This site on a BTB domain-containing protein from Caenorhabditis auriculariae posed a mixed chemical problem: exposed backbone groups, aromatic and methionine side chains, and charges of both signs all had to be accommodated by one nanobody. Every structure and binding effect described here was a computed estimate, presumably reasonable but never measured.

Target sequence: MVFDCTVTLNVGGQLFYTRRSTLANRGENELYKIYSGQTMAESNGTYFIDRDPTLFRYILNYLRDGRVIFPDDPLIMAQLFQEAKALGLEELAEKISLSSKNATGYHDFKF

Starting nanobody: EVQLVESGGGVVQPGGSLRLSCVASRIPVEESNTAWYRQTPGNQRDWLATINTDGSTNYADSVKGRFTVSRDNAKNTVYLQMNSLRPEDTALYYCRDIDYEYWGQGTLVTVSS

Modelled complex:
Amino acid sequence: MVFDCTVTLNVGGQLFYTRRSTLANRGENELYKIYSGQTMAESNGTYFIDRDPTLFRYILNYLRDGRVIFPDDPLIMAQLFQEAKALGLEELAEKISLSSKNATGYHDFKF
Amino acid sequence: EVQLVESGGGVVQPGGSLRLSCVASRIPVEESNTAWYRQTPGNQRDWLATINTDGSTNYADSVKGRFTVSRDNAKNTVYLQMNSLRPEDTALYYCRDIDYEYWGQGTLVTVSS
């Protein structure tokens, strides 16, 4: 039986909770370093990520599901691309950069 | 309740090899990620290598190609094989169970002529 604890991420001052195994789902990236032990927790047991939390829920859903749904908004796309690059999520960043599809009001990326 | 005990440290010449052992109690080593770290006085612990539950491994750039982490489930032991040792590898070496957040007491490696 593999133990899979809850991890607390502090993203720019906002707390997010997820399973440790979620951080390993999409290959090596900055979140994977928490899973592998390369990134150490702060003294209070949380893992600090020096990023804006506003779009981080999309990052976690990408890691959880290999799928992310978000509004077809050029600013959100640009900002999510920036976050994906910063966190080493190259597949996600590439798919955003190549997207020029007709708007249906949202994007639904599957990987 | 969970204990990790490192062993295998000692004094070696530059270019030498050592194998460190981390023996776990109360949990199977294959059910958690196990990592090796090292620490010199006045510095933070540096991550070196991890062996994951699925057997995959990760290495810090500073040791890649020289160190190999492995696991023997029958002995409930994780190993760090250290080759081509250098004076800068002198440190106290720790193993850690990442999922349970347990640390061993450390084993000292000294590389000097």

Residues are numbered sequentially along each chain, without an antibody numbering scheme, and belong to the binder unless marked as the target's. Each trial edited the parent sequence, meaning the best design up to that point, and was compared with it.

## Trial 1: T50P

T50P moved predicted binding downward. In CDR2, T50 had hydrogen-bonded to the backbone of target S36. Proline stayed against that residue but had no donor to offer, and N58 also lost its hold on target Y32. New contacts from W47 and R96 apparently did not compensate.

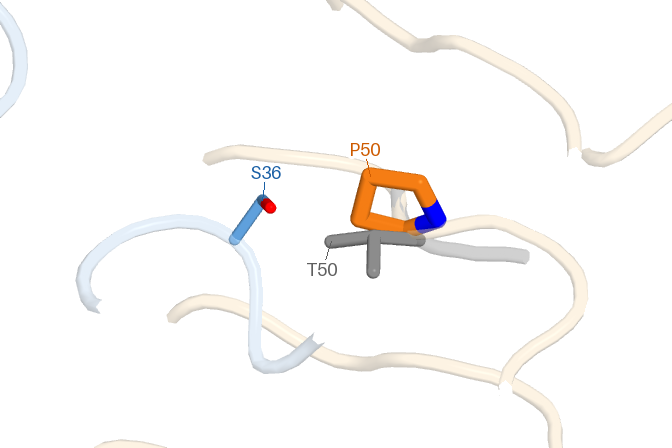
T50P beside target S36, with the old side chain in gray, the new one in orange and the target in blue. Dashes in these pictures mark polar contacts in a single prediction; only those that persist from model to model count as bonds in the text.

## Trial 2: E31A+N52D

E31A+N52D was evaluated for binding, and the prediction was unfavorable. In CDR1, alanine gave up the glutamate's contacts with target M1, making a backbone hydrogen bond to target F3 instead. In CDR2, aspartate lost the hydrogen bond to target Y32 and only grazed target Y35. Either loss could have been responsible.

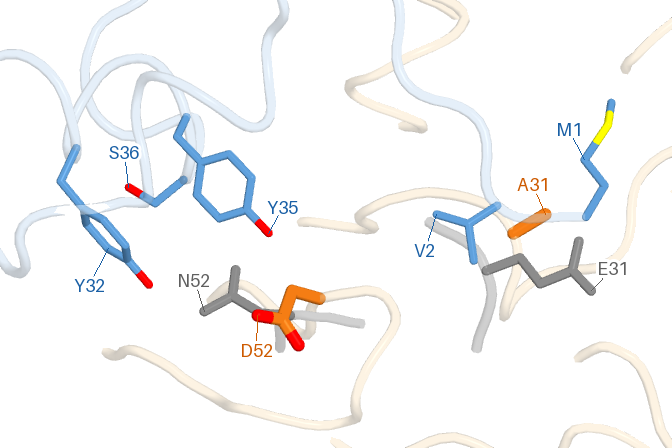
E31A+N52D with target M1, V2, Y32, Y35 and S36.

## Trial 3: E31D+N58G

For the E31D+N58G variant, modelled binding deteriorated. The shorter aspartate likewise exchanged target M1 for a backbone bond to target F3. Glycine removed the CDR2 side chain that had hydrogen-bonded to target E28 and Y32. The two costs could not be separated.

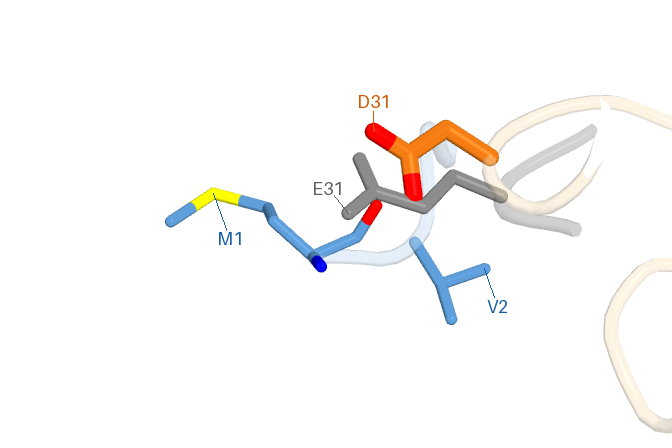
E31D beside target M1 and V2.

## Trial 4: S56W+I98L

S56W+I98L was predicted to be a weaker binder than the parent sequence. The CDR2 tryptophan merely brushed target Y32, while leucine in CDR3 kept the contacts with target S36 and G37. N33 and N52 lost their hydrogen bonds to the target, suggesting a disturbed fit nearby.

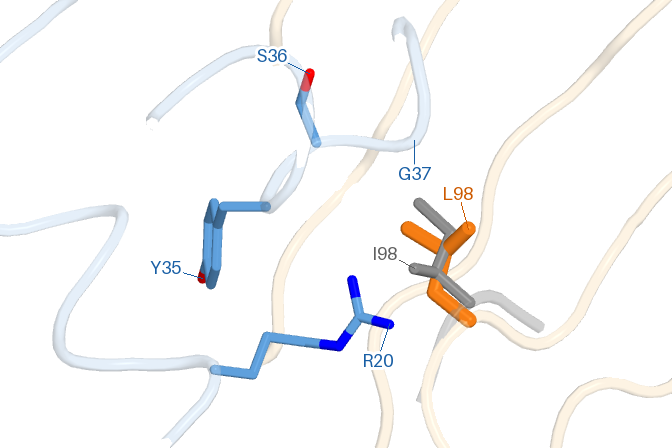
I98L among target R20, Y35, S36 and G37.

## Trial 5: I98F

Once I98F was introduced, the computed interaction weakened. The ring kept target G37 and reached target R20 and Y35, but left target S36. Wider contact did not help, perhaps because the branched isoleucine fitted this stretch more closely.

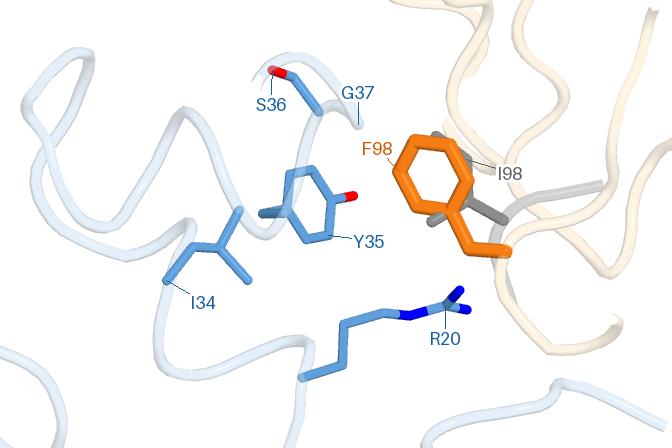
I98F with target R20 and I34 through G37.

## Trial 6: N33Y

Following N33Y, predicted affinity decreased sharply. In CDR1, N33 had hydrogen-bonded to the backbone of target Y35. The variant could not be placed reliably on the target, so crowding by the large ring was only a plausible explanation.

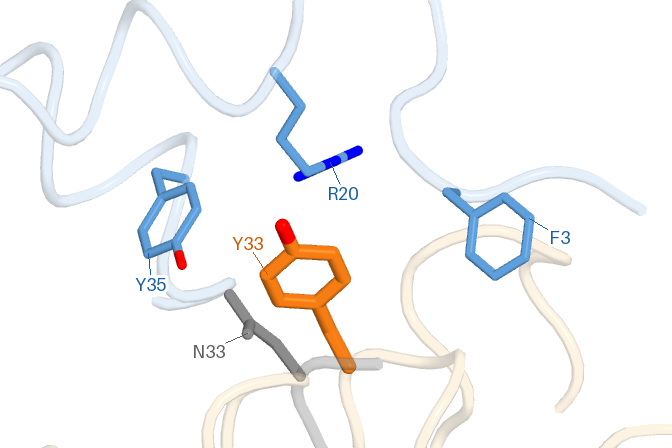
N33Y near target F3, R20 and Y35.

## Trial 7: Y100F

Y100F moved predicted binding in neither direction appreciably. Both rings at this CDR3 position lay against target F3, suggesting that the hydroxyl was dispensable. Added contacts from I27 and E31 to the same residue brought no clear benefit, and the edit was not kept.

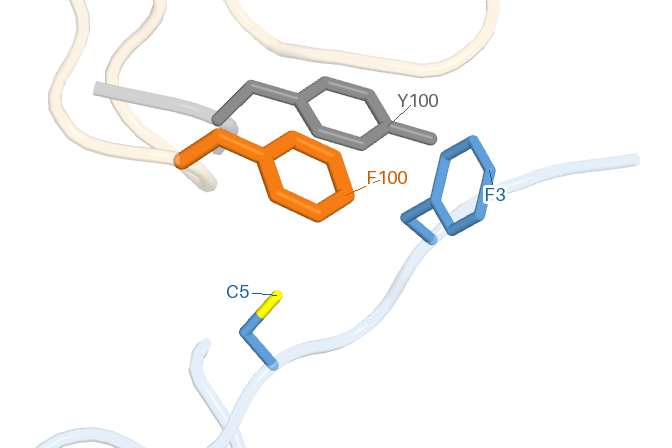
Y100F beside target F3 and C5.

## Trial 8: N58L+D99Q

For N58L+D99Q, the computed verdict on binding was neutral. Leucine stayed against target Y32 without the hydrogen bonds to it and target E28. In CDR3, glutamine retained target F3 but gave up the salt bridge to target R20. These polar links seemed replaceable, unless the edits offset each other. The parent sequence stood.

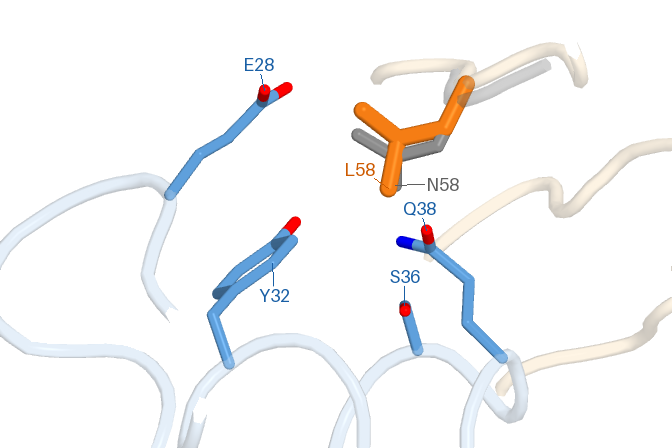
N58L with target E28, Y32, S36 and Q38.

## Trial 9: N58Y

For the N58Y variant, binding was expected to deteriorate. Tyrosine touched target E28 and Y32 but hydrogen-bonded only to the latter, while the N33 bond moved from the backbone of target Y35 to its side chain. Leucine had also lost the bond to target E28, so that loss alone did not explain the result.

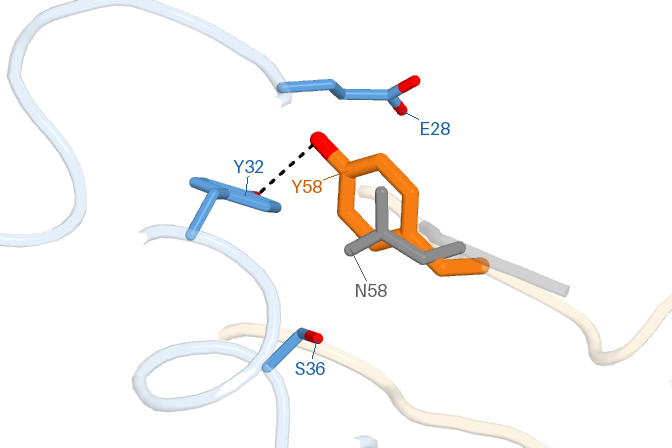
N58Y beside target E28, Y32 and S36.

## Trial 10: N58Q+E101Y

N58Q+E101Y was modelled as a far weaker binder than the parent sequence. One edit lengthened the amide facing target E28 and Y32, and the other removed a CDR3 charge paired with target R20. No dependable complex emerged to show which mattered more.

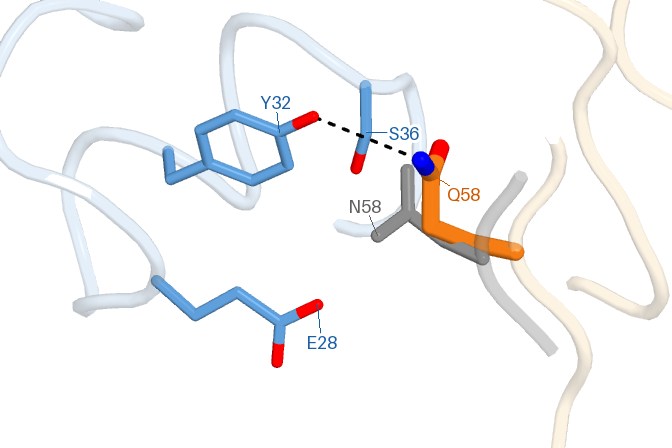
N58Q near target E28, Y32 and S36.

## Trial 11: A35Q+I98V

With A35Q+I98V in place, the predicted interaction weakened greatly, and the binding geometry became uncertain. A35 in CDR1 had just reached target S36, so glutamine may have lacked room. Valine also shortened the side chain resting on target S36 and G37.

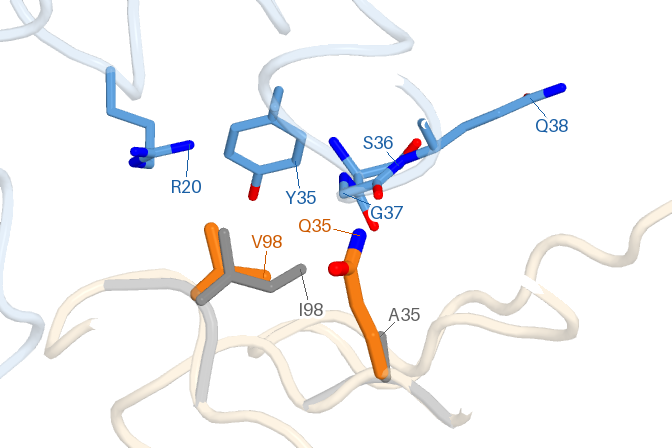
A35Q+I98V laid onto the parent sequence's pose, with target R20 and Y35 through Q38.

## Trial 12: N33L

Following N33L, predicted affinity was roughly maintained. Leucine replaced the hydrogen bond to the backbone of target Y35 with packing against that residue. Nonpolar contact apparently could stand in for the bond, but the edit was not carried forward.

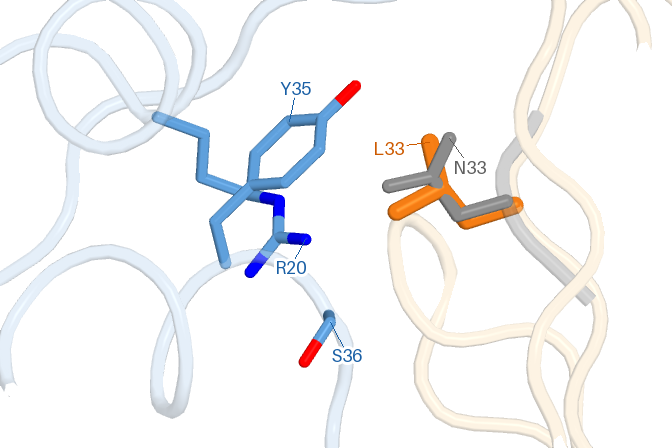
N33L with target R20, Y35 and S36.

## Trial 13: A35F+Y100W

A35F+Y100W sent predicted binding steeply downward, leaving no trustworthy pose. The edits enlarged the side chains facing target S36 and F3, respectively. A second poor result with a larger residue at position 35 suggested limited space there, although tryptophan could have contributed.

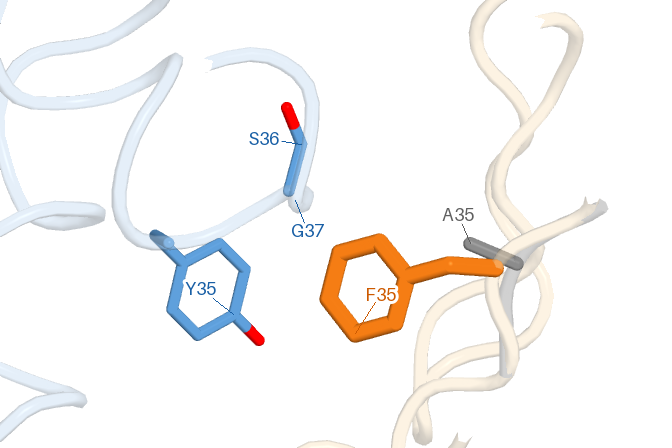
A35F laid onto the parent sequence's pose, beside target Y35, S36 and G37.

## Trial 14: Y100R

Y100R was assessed for binding, and the prediction was favorable. Arginine lay against target F3, as tyrosine had. Its long chain and flat, charged tip can both suit an aromatic ring, but the unchanged contacts did not explain the gain. This variant became the parent sequence.

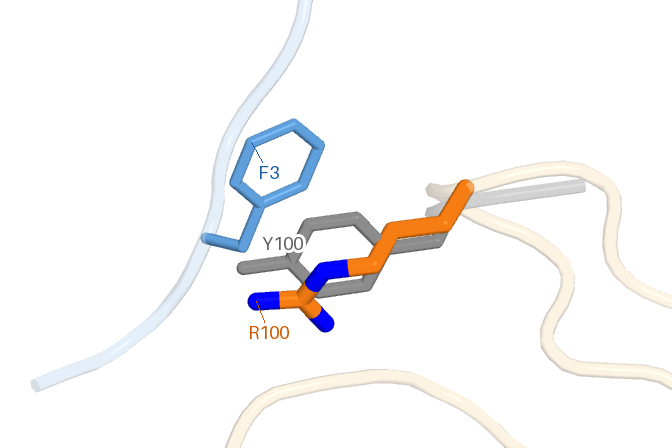
Y100R beside target F3.

## Trial 15: N33D+I98L

For N33D+I98L, computed binding deteriorated relative to the new parent sequence. Aspartate formed a salt bridge with target R20 and a hydrogen bond to target Y35, while leucine traded target S36 for target R20. Losses elsewhere may have outweighed the gains, including the N52 bond to target Y32, which had also vanished in the earlier I98L variant.

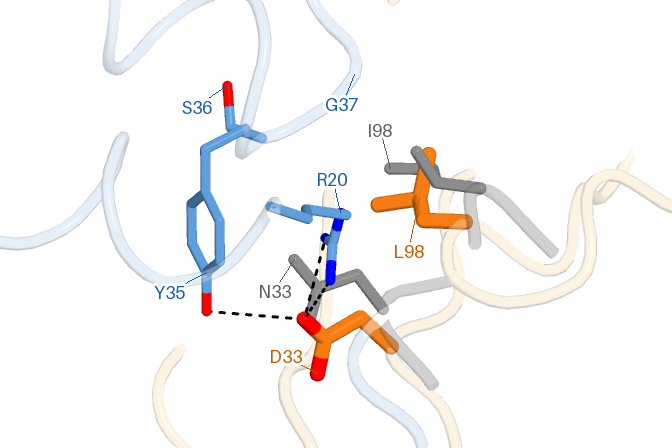
N33D+I98L among target R20, Y35, S36 and G37.

## Trial 16: N52F+N58K

N52F+N58K was predicted to be a stronger binder than the parent sequence. Both asparagines had hydrogen-bonded to target Y32. Phenylalanine instead settled against target Y35 and S36, lysine formed a salt bridge with target E28, and framework R45 reached target M40. Aromatic packing and charge pairing plausibly helped, though neither was isolated. Both edits joined Y100R in the parent sequence.

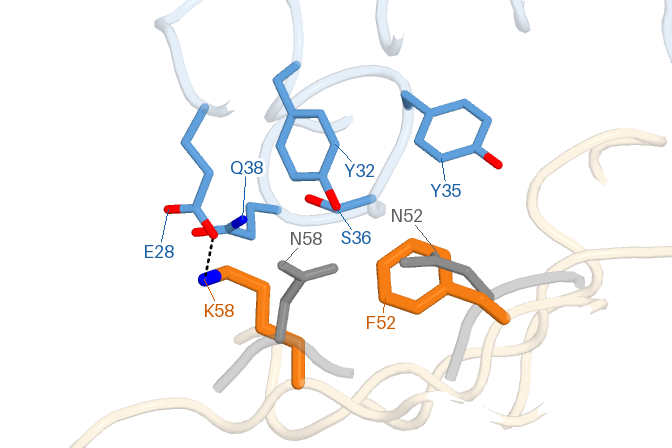
N52F+N58K with target E28, Y32, Y35, S36 and Q38.

## Trial 17: E31L+E101W

Once E31L+E101W was introduced, the modelled interaction weakened severely. Leucine kept target M1 but lost the backbone bond to target F3. E101 by then only skimmed target Y47, and tryptophan rested on target G45 instead. Despite some new contacts, N33, R96 and D99 each lost one, suggesting a wider disturbance. Neither edit was kept.

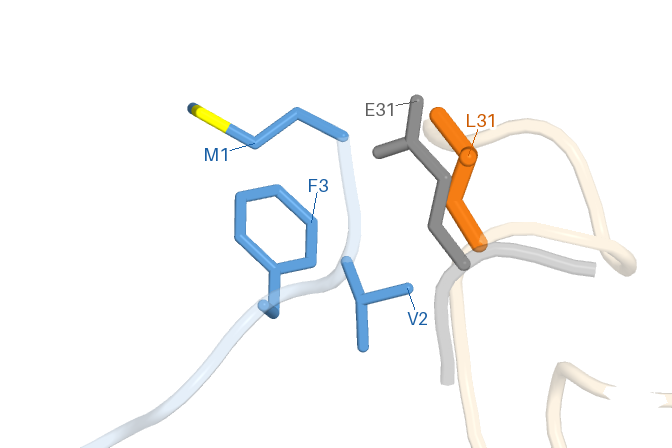
E31L beside target M1, V2 and F3.

## The resulting design

The best design carried N52F+N58K+Y100R. It was predicted to bind far better than the starting nanobody, with moderate confidence in the modelled interface.

Final sequence: EVQLVESGGGVVQPGGSLRLSCVASRIPVEESNTAWYRQTPGNQRDWLATIFTDGSTKYADSVKGRFTVSRDNAKNTVYLQMNSLRPEDTALYYCRDIDREYWGQGTLVTVSS

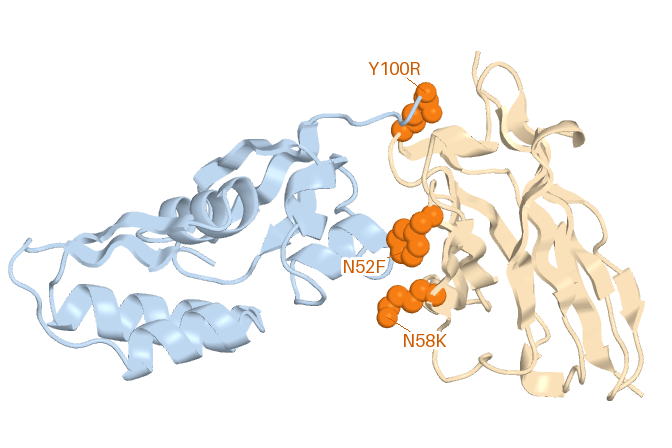
The whole final complex, with the target in pale blue, the binder in pale orange and the side chains that differ from the start as orange spheres.

The predictions favored arginine at position 100 against target F3 and, as a pair, an aromatic ring at 52 on target Y35 and S36 with a positive charge at 58 opposite target E28. They preferred hydrogen-bonding threonine to proline at 50, and isoleucine to phenylalanine at 98, near target G37. Position 33, facing target Y35, accepted medium-sized asparagine or leucine. The rest of the interface included E31 on target M1 and F3, D99 paired with target R20, R96 bonded to target Y47, and framework Y37, R45, W47 and W103 covering target G37, Q38 and M40.

The predictions disfavored tyrosine at 58 and especially at 33. On the less certain evidence of paired edits, they also favored retaining E31, keeping position 35 small, and avoiding leucine or valine at 98 and large aromatics at 101.